# Mutating a nanobody against a Spirosoma YCII-related protein

Target, a YCII-related domain-containing protein from Spirosoma (possibly one domain of it): MKYVIHAYDHPASLDRRMAVRPAHLDYVRQLKANGQFILGGALLDPDGQMIGSMLMLELESDEQLRQYLLTDPYIVERVWDRIDVKPFRQADV

Starting binder, a 119-residue nanobody: QVQLVESGGGLVQAGGSLRLSCTASGRIFSNADMAWFRQAPGKEREFLATVFWLSGNKYYMDSVKGRFTISRDKGKNTVYLQMDSLKPEDTAVYYCTALEFRDRVLFYWGQGTQVTVSS

Here is the predicted structure of the unmutated complex.
């Protein structure tokens, strides 16, 4: 199952995001090595500042999704405030 | 509005055991997965174990597998961490967390309970 994650940072958390980012990217590289990362990156405001993240993951179960949500460094270190997760079906085009 | 309260920490000799408890209030216990984290002095917070509230399935990190057991009491809105064969390196503040998955993901953190393992 594919999942789309939209996550928005706590206000004034850019310094924390930058400090945690190396650990987050290492974790995402592990997801990619396991075939679980499709695409992701920073969400930007109109001035080009990072304000959140978007990720698309391929996971085998709801339990794998919940385990991801317990382990992502941006979650554990409280960079992300609001996290929206939806199952996703790519259009056949 | 949701409150998590940890208890059961303290001082124990190496090789000993402790049982931590975490009691949740409100709706969280019917819709939330519970987990334990710890943070040792000068180290980053470490995920330890989770129990999925609806299925009852459990997951453990390798560092604690076989020594720590997570369990729950649905009637008391409580999750436990049984810690056996404790080592000085298990000394940390232990945090209970709750993950509520609804229209968005909501996180709740307890204030922590100190566990100190003497040699």
């Amino acid at each position: 199952m594919k999942y789309v994650i939209h996550a928005y940072d706590h206000p004034a958390s850019l310094d924390r995001r930058m400090a945690v980012r190396p650990a987050h990217l290492d974790y995402v590289r592990q997801l990619k090595a396991n075939g679980q990362f499709i695409l992701g990156g920073a969400l930007l405001d109109p001035d080009g500042q990072m304000i959140g993240s978007m990720l698309m993951l391929e996971l085998e179960s709801d339990e794998q999704l919940r385990q991801y949500l317990l382990t992502d460094p941006y979650i554990v270190e409280r960079v992300w405030d609001r996290i929206d997760v939806k199952p996703f079906r790519q259009a056949d085009v | 509005q949701v409150q998590l309260v940890e208890s059961g920490g303290g001082l124990v000799q190496a090789g000993g055991s402790l049982r931590l408890s975490c009691t949740a209030s409100g709706r969280i216990f019917s819709n939330a997965d519970m987990a334990w984290f710890r943070q040792a002095p000068g180290k980053e917070r470490e995920f330890l174990a989770t129990v999925f509230w609806l299925s009852g399935n459990k997951y453990y990190m390798d560092s604690v597998k076989g020594r720590f057991t997570i369990s729950r009491d649905k009637g008391k809105n409580t999750v436990y961490l049984q810690m056996d064969s404790l080592k000085p390196e298990d000394t940390a503040v232990y945090y209970c967390t709750a993950l509520e998955f609804r229209d968005r993901v909501l996180f709740y953190w307890g204030q922590g309970t100190q566990v100190t393992v003497s040699s």

The site spanned a helical surface, from target Glu63 to Glu77, and a strand around target Ile83. The binder met it with all three CDR loops and part of its framework. Numbering runs sequentially along each chain rather than following an antibody scheme.

All structures and binding effects here were computed, not measured. Each step mutated the working design, the best binder so far.

## The helical face around target Glu63 and Leu70

In step 1, Thr50 to Tyr and Asp103 to Trp appeared to leave the binder worse at binding in the model. Thr50 in CDR2 had packed against target Leu70, while Asp103 in CDR3 only grazed target Asp84 and Lys86. The variant could not be placed reliably, perhaps because a ring crowded Leu70.

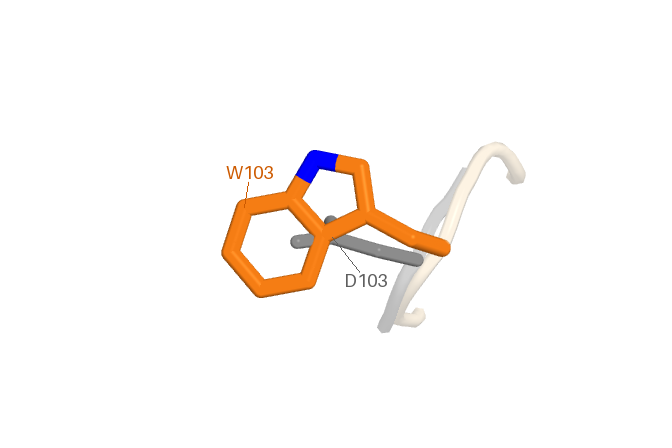
Asp103 to Trp, with the old side chain gray and the new one orange; target residues, blue in these close-ups, are too distant to appear. Only one of the repeated predictions is pictured each time, with dashes for its possible hydrogen bonds; the text follows the consensus of the predictions, so the two can differ.

When Tyr59 to Pro and Leu99 to Glu were applied in step 2, contact with the target was expected to weaken. Tyr59 in CDR2 had rested on target Gln67, and Leu99 in CDR3 on target Leu69 and Leu70. No dependable complex emerged. Proline may have distorted the backbone, and a charge probably suited the leucines poorly.

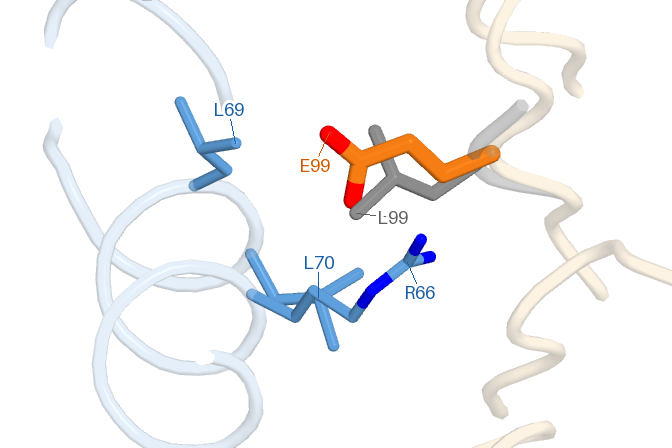
Leu99 to Glu, overlaid on the earlier pose, with target Arg66, Leu69 and Leu70.

Relative to the working design, step 3's Ser55 to Arg and Phe101 to Tyr seemed to disfavor the modelled complex. Ser55 in CDR2 had hydrogen-bonded to target Glu63, and Phe101 in CDR3 had packed on target Arg66. Although arginine could in principle pair with glutamate, the binding geometry became uncertain.

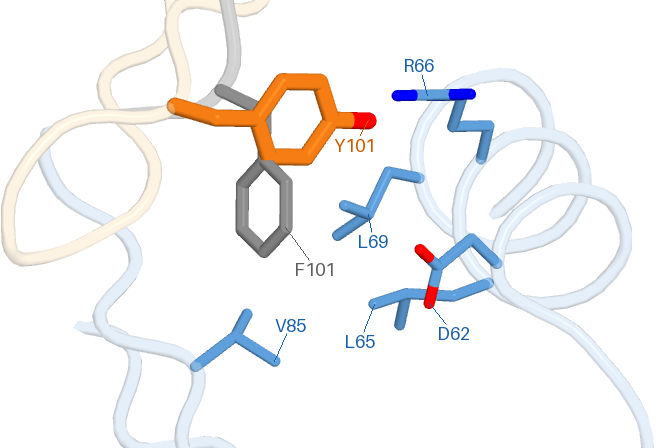
Phe101 to Tyr, with target Asp62, Leu65, Arg66, Leu69 and Val85.

As for Ala35 to Tyr and Ser55 to Trp in step 4, the binder ended up with worse predicted binding. Ala35 in CDR1 had sat against target Leu70, possibly with little room for a ring, and tryptophan removed the hydroxyl that bonded to target Glu63. The model found no convincing arrangement.

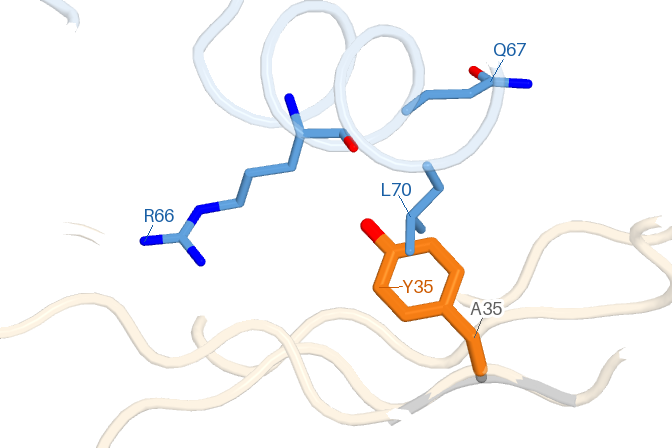
Ala35 to Tyr, overlaid on the earlier pose, with target Arg66, Gln67 and Leu70.

Step 5, Asp33 to Phe and Ser55 to Val, also appeared to worsen modelled binding. Neither nonpolar replacement could reproduce the salt bridge from Asp33 in CDR1 to target Arg66, or Ser55's hydrogen bond, and the placement was unreliable. The starting sequence remained the working design.

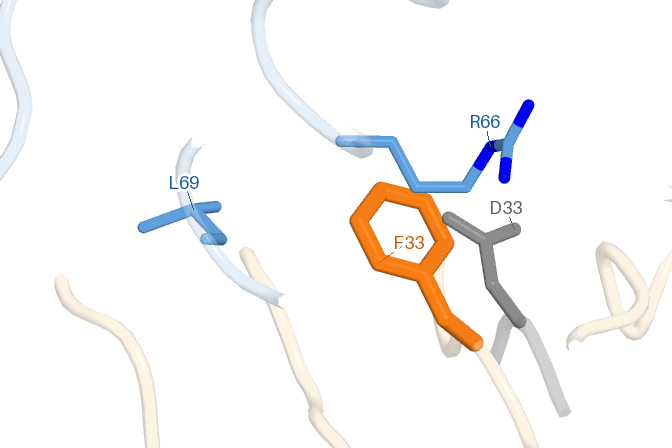
Asp33 to Phe, with target Arg66 and Leu69.

## Aromatic positions in CDR3 and CDR2

When Leu106 to Arg and Phe107 to Tyr were applied in step 6, contact was predicted to strengthen. CDR3 position 106 made no persistent contact in either form. Tyr107 kept the ring's packing on target Ile75 and Ile83, added packing on target Leu69, and hydrogen-bonded to that residue's backbone. Framework Phe37 also reached target Leu70. The added hydroxyl was a plausible cause, though it was not tested alone. Both mutations were carried forward.

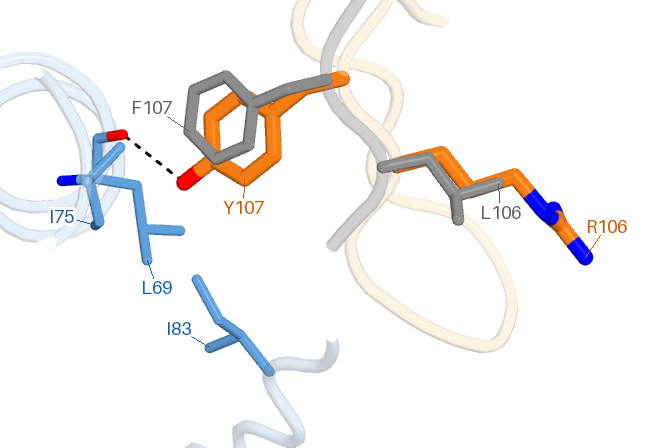
Phe107 to Tyr and Leu106 to Arg, with target Leu69, Ile75 and Ile83.

In step 7, Leu54 to Thr and Phe101 to Trp seemed to favor the computed complex. Thr54 in CDR2 brushed target Arg66, where leucine had made no lasting contact. Phe101 had by then been touching target Leu65, Arg66 and Val85; tryptophan lay against target Asp62 and Arg66 instead. Binder Asp33 lost its packing on Arg66 but kept the salt bridge. These exchanges did not clearly explain the gain. Both mutations joined the working design.

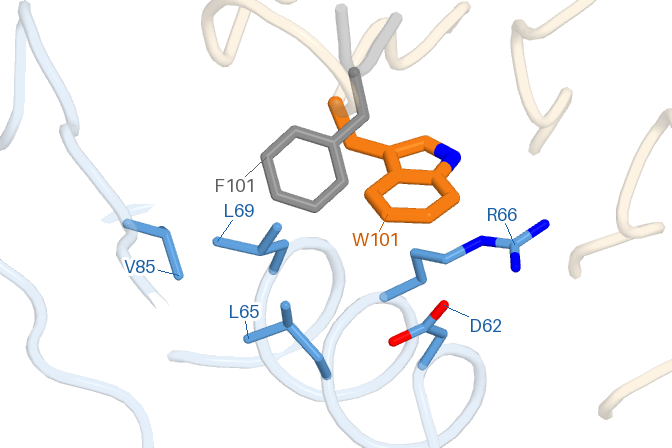
Phe101 to Trp, with target Asp62, Leu65, Arg66, Leu69 and Val85.

With Phe52 to Leu and Tyr59 to Trp in step 8, the binder ended up binding worse in the prediction. Phe52 in CDR2 had covered target Glu63, Arg66 and Gln67, whereas leucine held none of them. Trp59 kept target Gln67 and added Thr71, but binder Ser55 and Asn57 lost their hydrogen bonds to Glu63, and Ala35 left target Leu70. The phenyl ring may have been seating CDR2 on the helix.

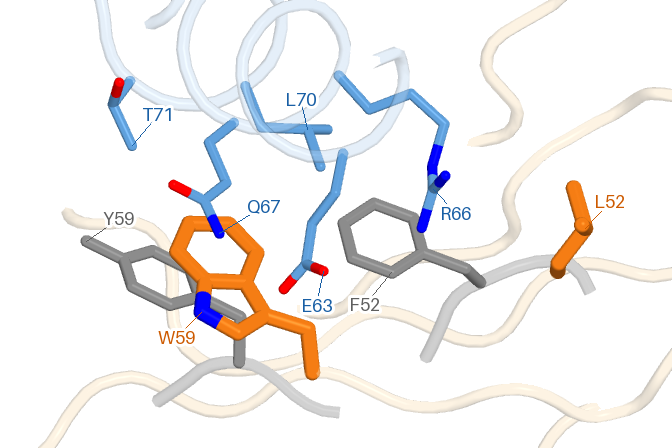
Tyr59 to Trp and Phe52 to Leu, with target Glu63, Arg66, Gln67, Leu70 and Thr71.

In the model, step 9's Ser55 to Asn and Tyr107 to Lys appeared to leave binding far worse. No trustworthy complex formed. Lysine put a charge where the ring had met target Leu69, Ile75 and Ile83, and asparagine, though polar, may have fitted target Glu63 less well than serine.

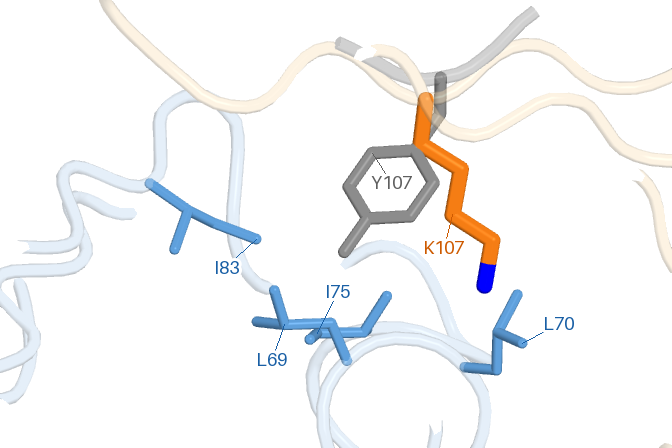
Tyr107 to Lys, with target Leu69, Leu70, Ile75 and Ile83.

When Leu99 to Ala and Tyr107 to Gln were applied in step 10, contact was expected to weaken sharply. Alanine shortened a side chain resting on target Leu70, and glutamine removed the ring from the nonpolar patch. The variant had no secure placement, and the pairing left each mutation's share unclear.

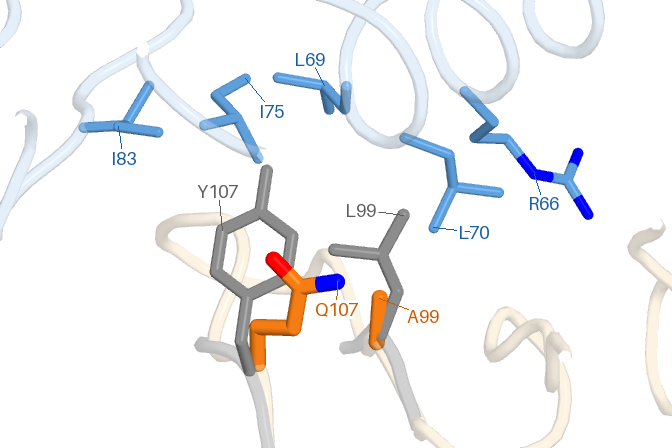
Tyr107 to Gln and Leu99 to Ala, overlaid on the earlier pose, with target Arg66, Leu69, Leu70, Ile75 and Ile83.

## CDR2 and the target's Glu63–Gln67 turn of helix

Step 11, Phe52 to Tyr and Arg104 to Lys, seemed to disfavor complex formation in the model. Tyr52 held target Arg66 but not Glu63 or Gln67, and binder Ser55 lost its hydrogen bond. In CDR3, Arg104 no longer had a steady partner, and lysine only skimmed target Ile83. The extra hydroxyl at 52 may have unsettled CDR2.

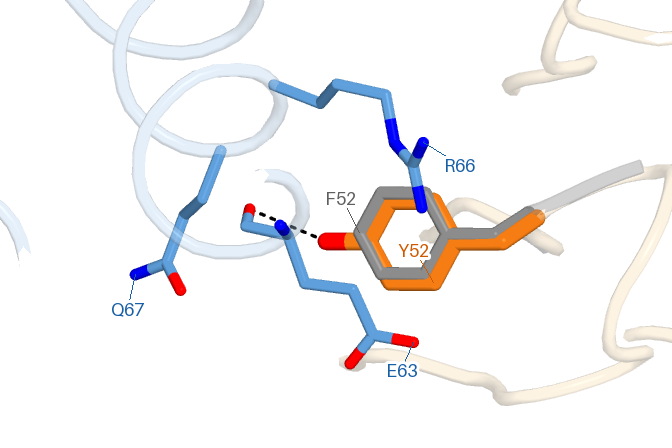
Phe52 to Tyr, with target Glu63, Arg66 and Gln67.

As for Phe52 to Ala and Ser55 to Lys in step 12, predicted binding ended up far worse. The ring and the hydroxyl that had met target Glu63 were both gone, and the model could not settle on a complex despite lysine's complementary charge.

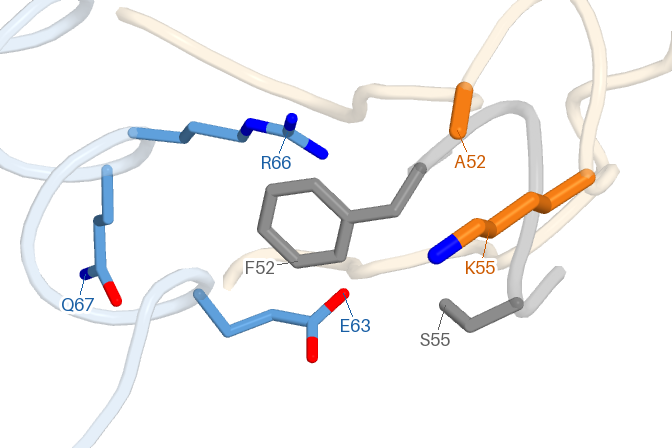
Phe52 to Ala and Ser55 to Lys, with target Glu63, Arg66 and Gln67.

In step 13, Asp33 to Val and Phe52 to Tyr appeared to make modelled binding much worse, leaving no credible arrangement. Valine could not form the salt bridge to target Arg66. Since Tyr52 had still allowed a placement in step 11, losing the acid probably contributed.

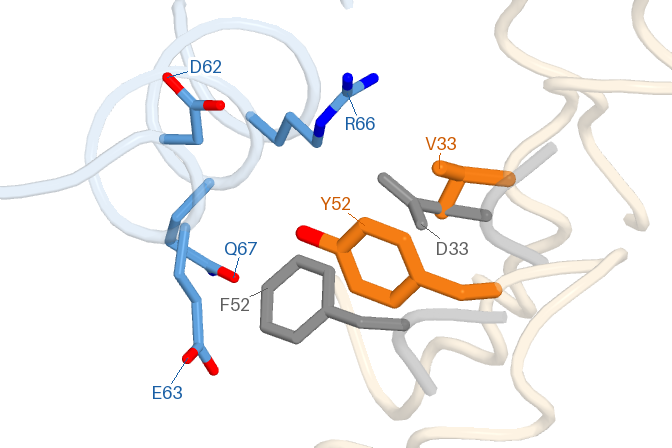
Phe52 to Tyr and Asp33 to Val, with target Asp62, Glu63, Arg66 and Gln67.

## The CDR loops along the target's helix and strand

When Met34 to Leu and Arg104 to Gly were applied in step 14, contact was predicted to persist about unchanged. CDR1 position 34 had no regular target partner either way, and glycine only grazed target Ile83 and Asp84. The arginine had apparently contributed little. Neither mutation was kept.

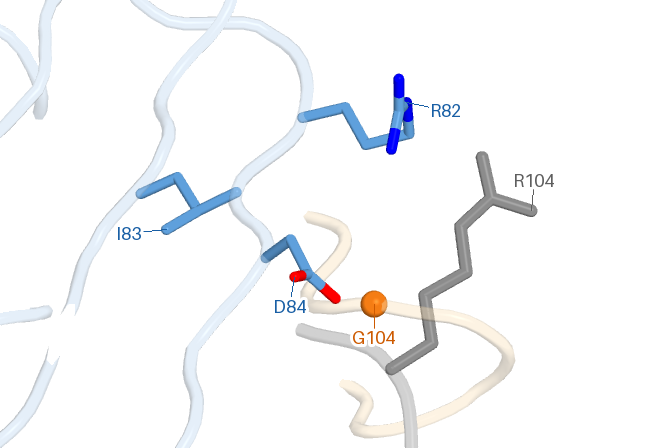
Arg104 to Gly, with target Arg82, Ile83 and Asp84.

Relative to the working design, Phe52 to Tyr and Trp101 to Asn in step 15 seemed to strongly disfavor the computed complex. Tyr52 kept target Glu63 and Arg66 but missed Gln67. Asn101 made no lasting contact where tryptophan had covered target Asp62 and Arg66, suggesting that this position needed a broad surface.

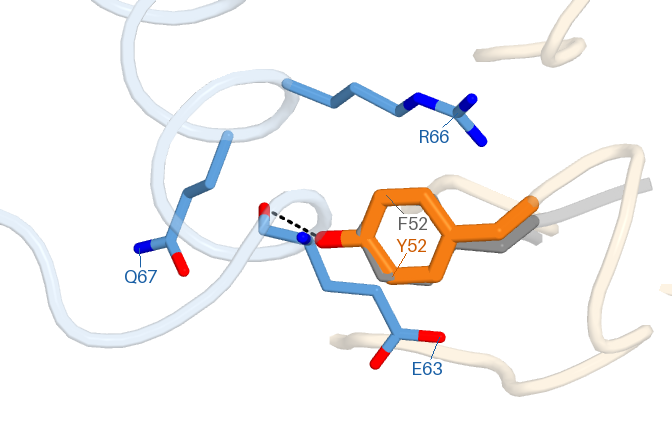
Phe52 to Tyr, with target Glu63, Arg66 and Gln67.

With Ala35 to Asp and Thr50 to Ile in step 16, the binder ended up far worse in predicted binding. Both original residues had packed on target Leu70. Burying an acid there was probably costly, and isoleucine may have added crowding. The binder's position became unreliable.

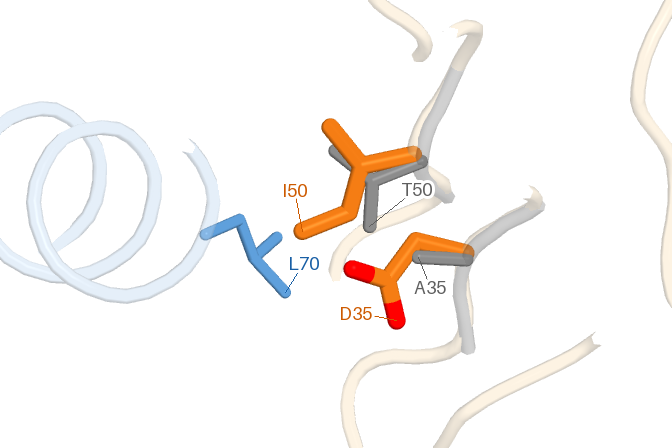
Thr50 to Ile and Ala35 to Asp, overlaid on the earlier pose, with target Leu70.

In this model, step 17's Leu99 to Ala and Arg104 to Ile appeared to leave the binder far better at binding. Ala99 only brushed target Leu70, but Ile104 packed along target Arg82, Ile83 and Asp84, where arginine had found no hold. Binder Trp101 gained target Leu65 and Leu69, and Asp33 packed on target Arg66 again. Isoleucine likely suited the strand, while alanine may have let CDR3 settle closer. Both were carried forward, and Ala99's presence pointed to Gln107 as the likelier problem in step 10.

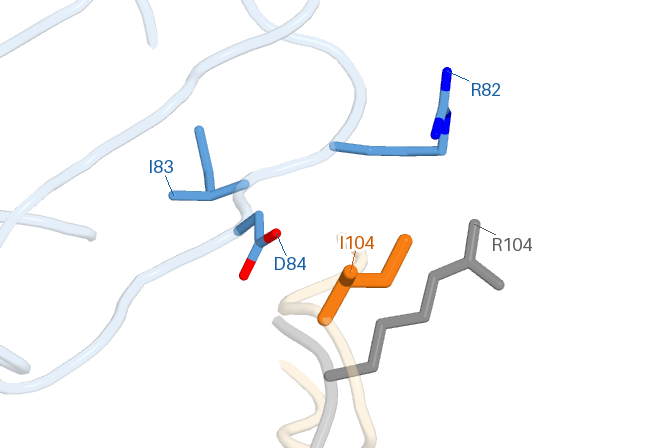
Arg104 to Ile, with target Arg82, Ile83 and Asp84.

When Ala32 to Ser and Glu100 to Asp were applied in step 18, contact was expected to weaken greatly, and no reliable complex was found. Neither Ala32 in CDR1 nor Glu100 in CDR3 had steadily touched the target, so contacts did not explain the result. Loop shape may have changed.

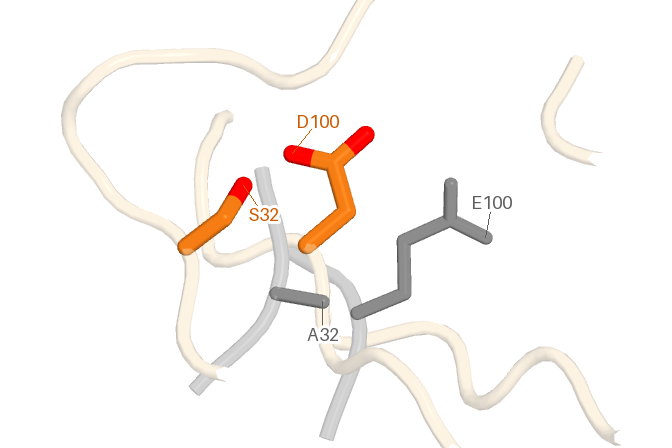
Ala32 to Ser and Glu100 to Asp, with no target residue near enough to draw.

## What the predictions favored

The best design came from step 17: QVQLVESGGGLVQAGGSLRLSCTASGRIFSNADMAWFRQAPGKEREFLATVFWTSGNKYYMDSVKGRFTISRDKGKNTVYLQMDSLKPEDTAVYYCTAAEWRDIVRYYWGQGTQVTVSS

It carried Thr54, Ala99, Trp101, Ile104, Arg106 and Tyr107, with a confidently modelled interface and far better predicted binding than the start.

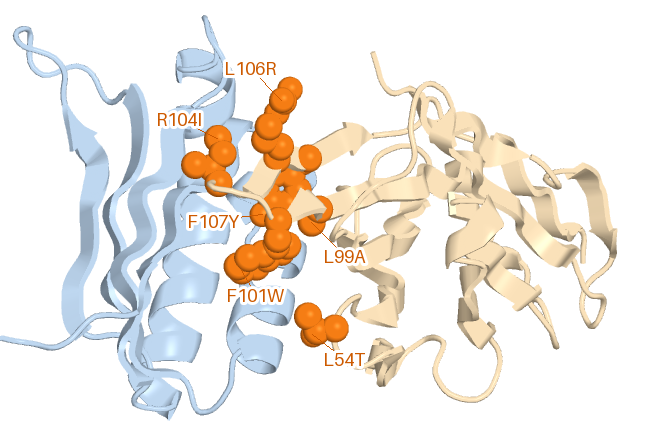
The whole final complex, with the target pale blue, the binder pale orange and side chains differing from the start as orange spheres.

Mutations always came in pairs, so individual preferences were inferred. In CDR3, the predictions favored tryptophan at 101 against target Leu65, Arg66, Leu69 and Val85, and tyrosine at 107 to cover target Ile75 and Ile83 while bonding to the Leu69 backbone. They favored a branched nonpolar residue at 104 along the strand, beside Val105's backbone hydrogen bond to target Ile83. Alanine sufficed at 99.

On the helix, they favored an acid at binder position 33 for target Arg66, phenylalanine at 52, and small polar Ser55 and Asn57 for target Glu63. Compact Ala35 and Thr50 met target Leu70, Tyr59 met target Gln67, and framework Phe37, Phe47 and Trp109 extended the packing toward target Thr71 and Val76.

The predictions argued against bulk or charge beside target Leu70, replacing binder Asp33, Phe52 or Ser55, and removing the rings at 101 or 107. Even conservative changes at binder positions 32 and 100, made together, were disfavored.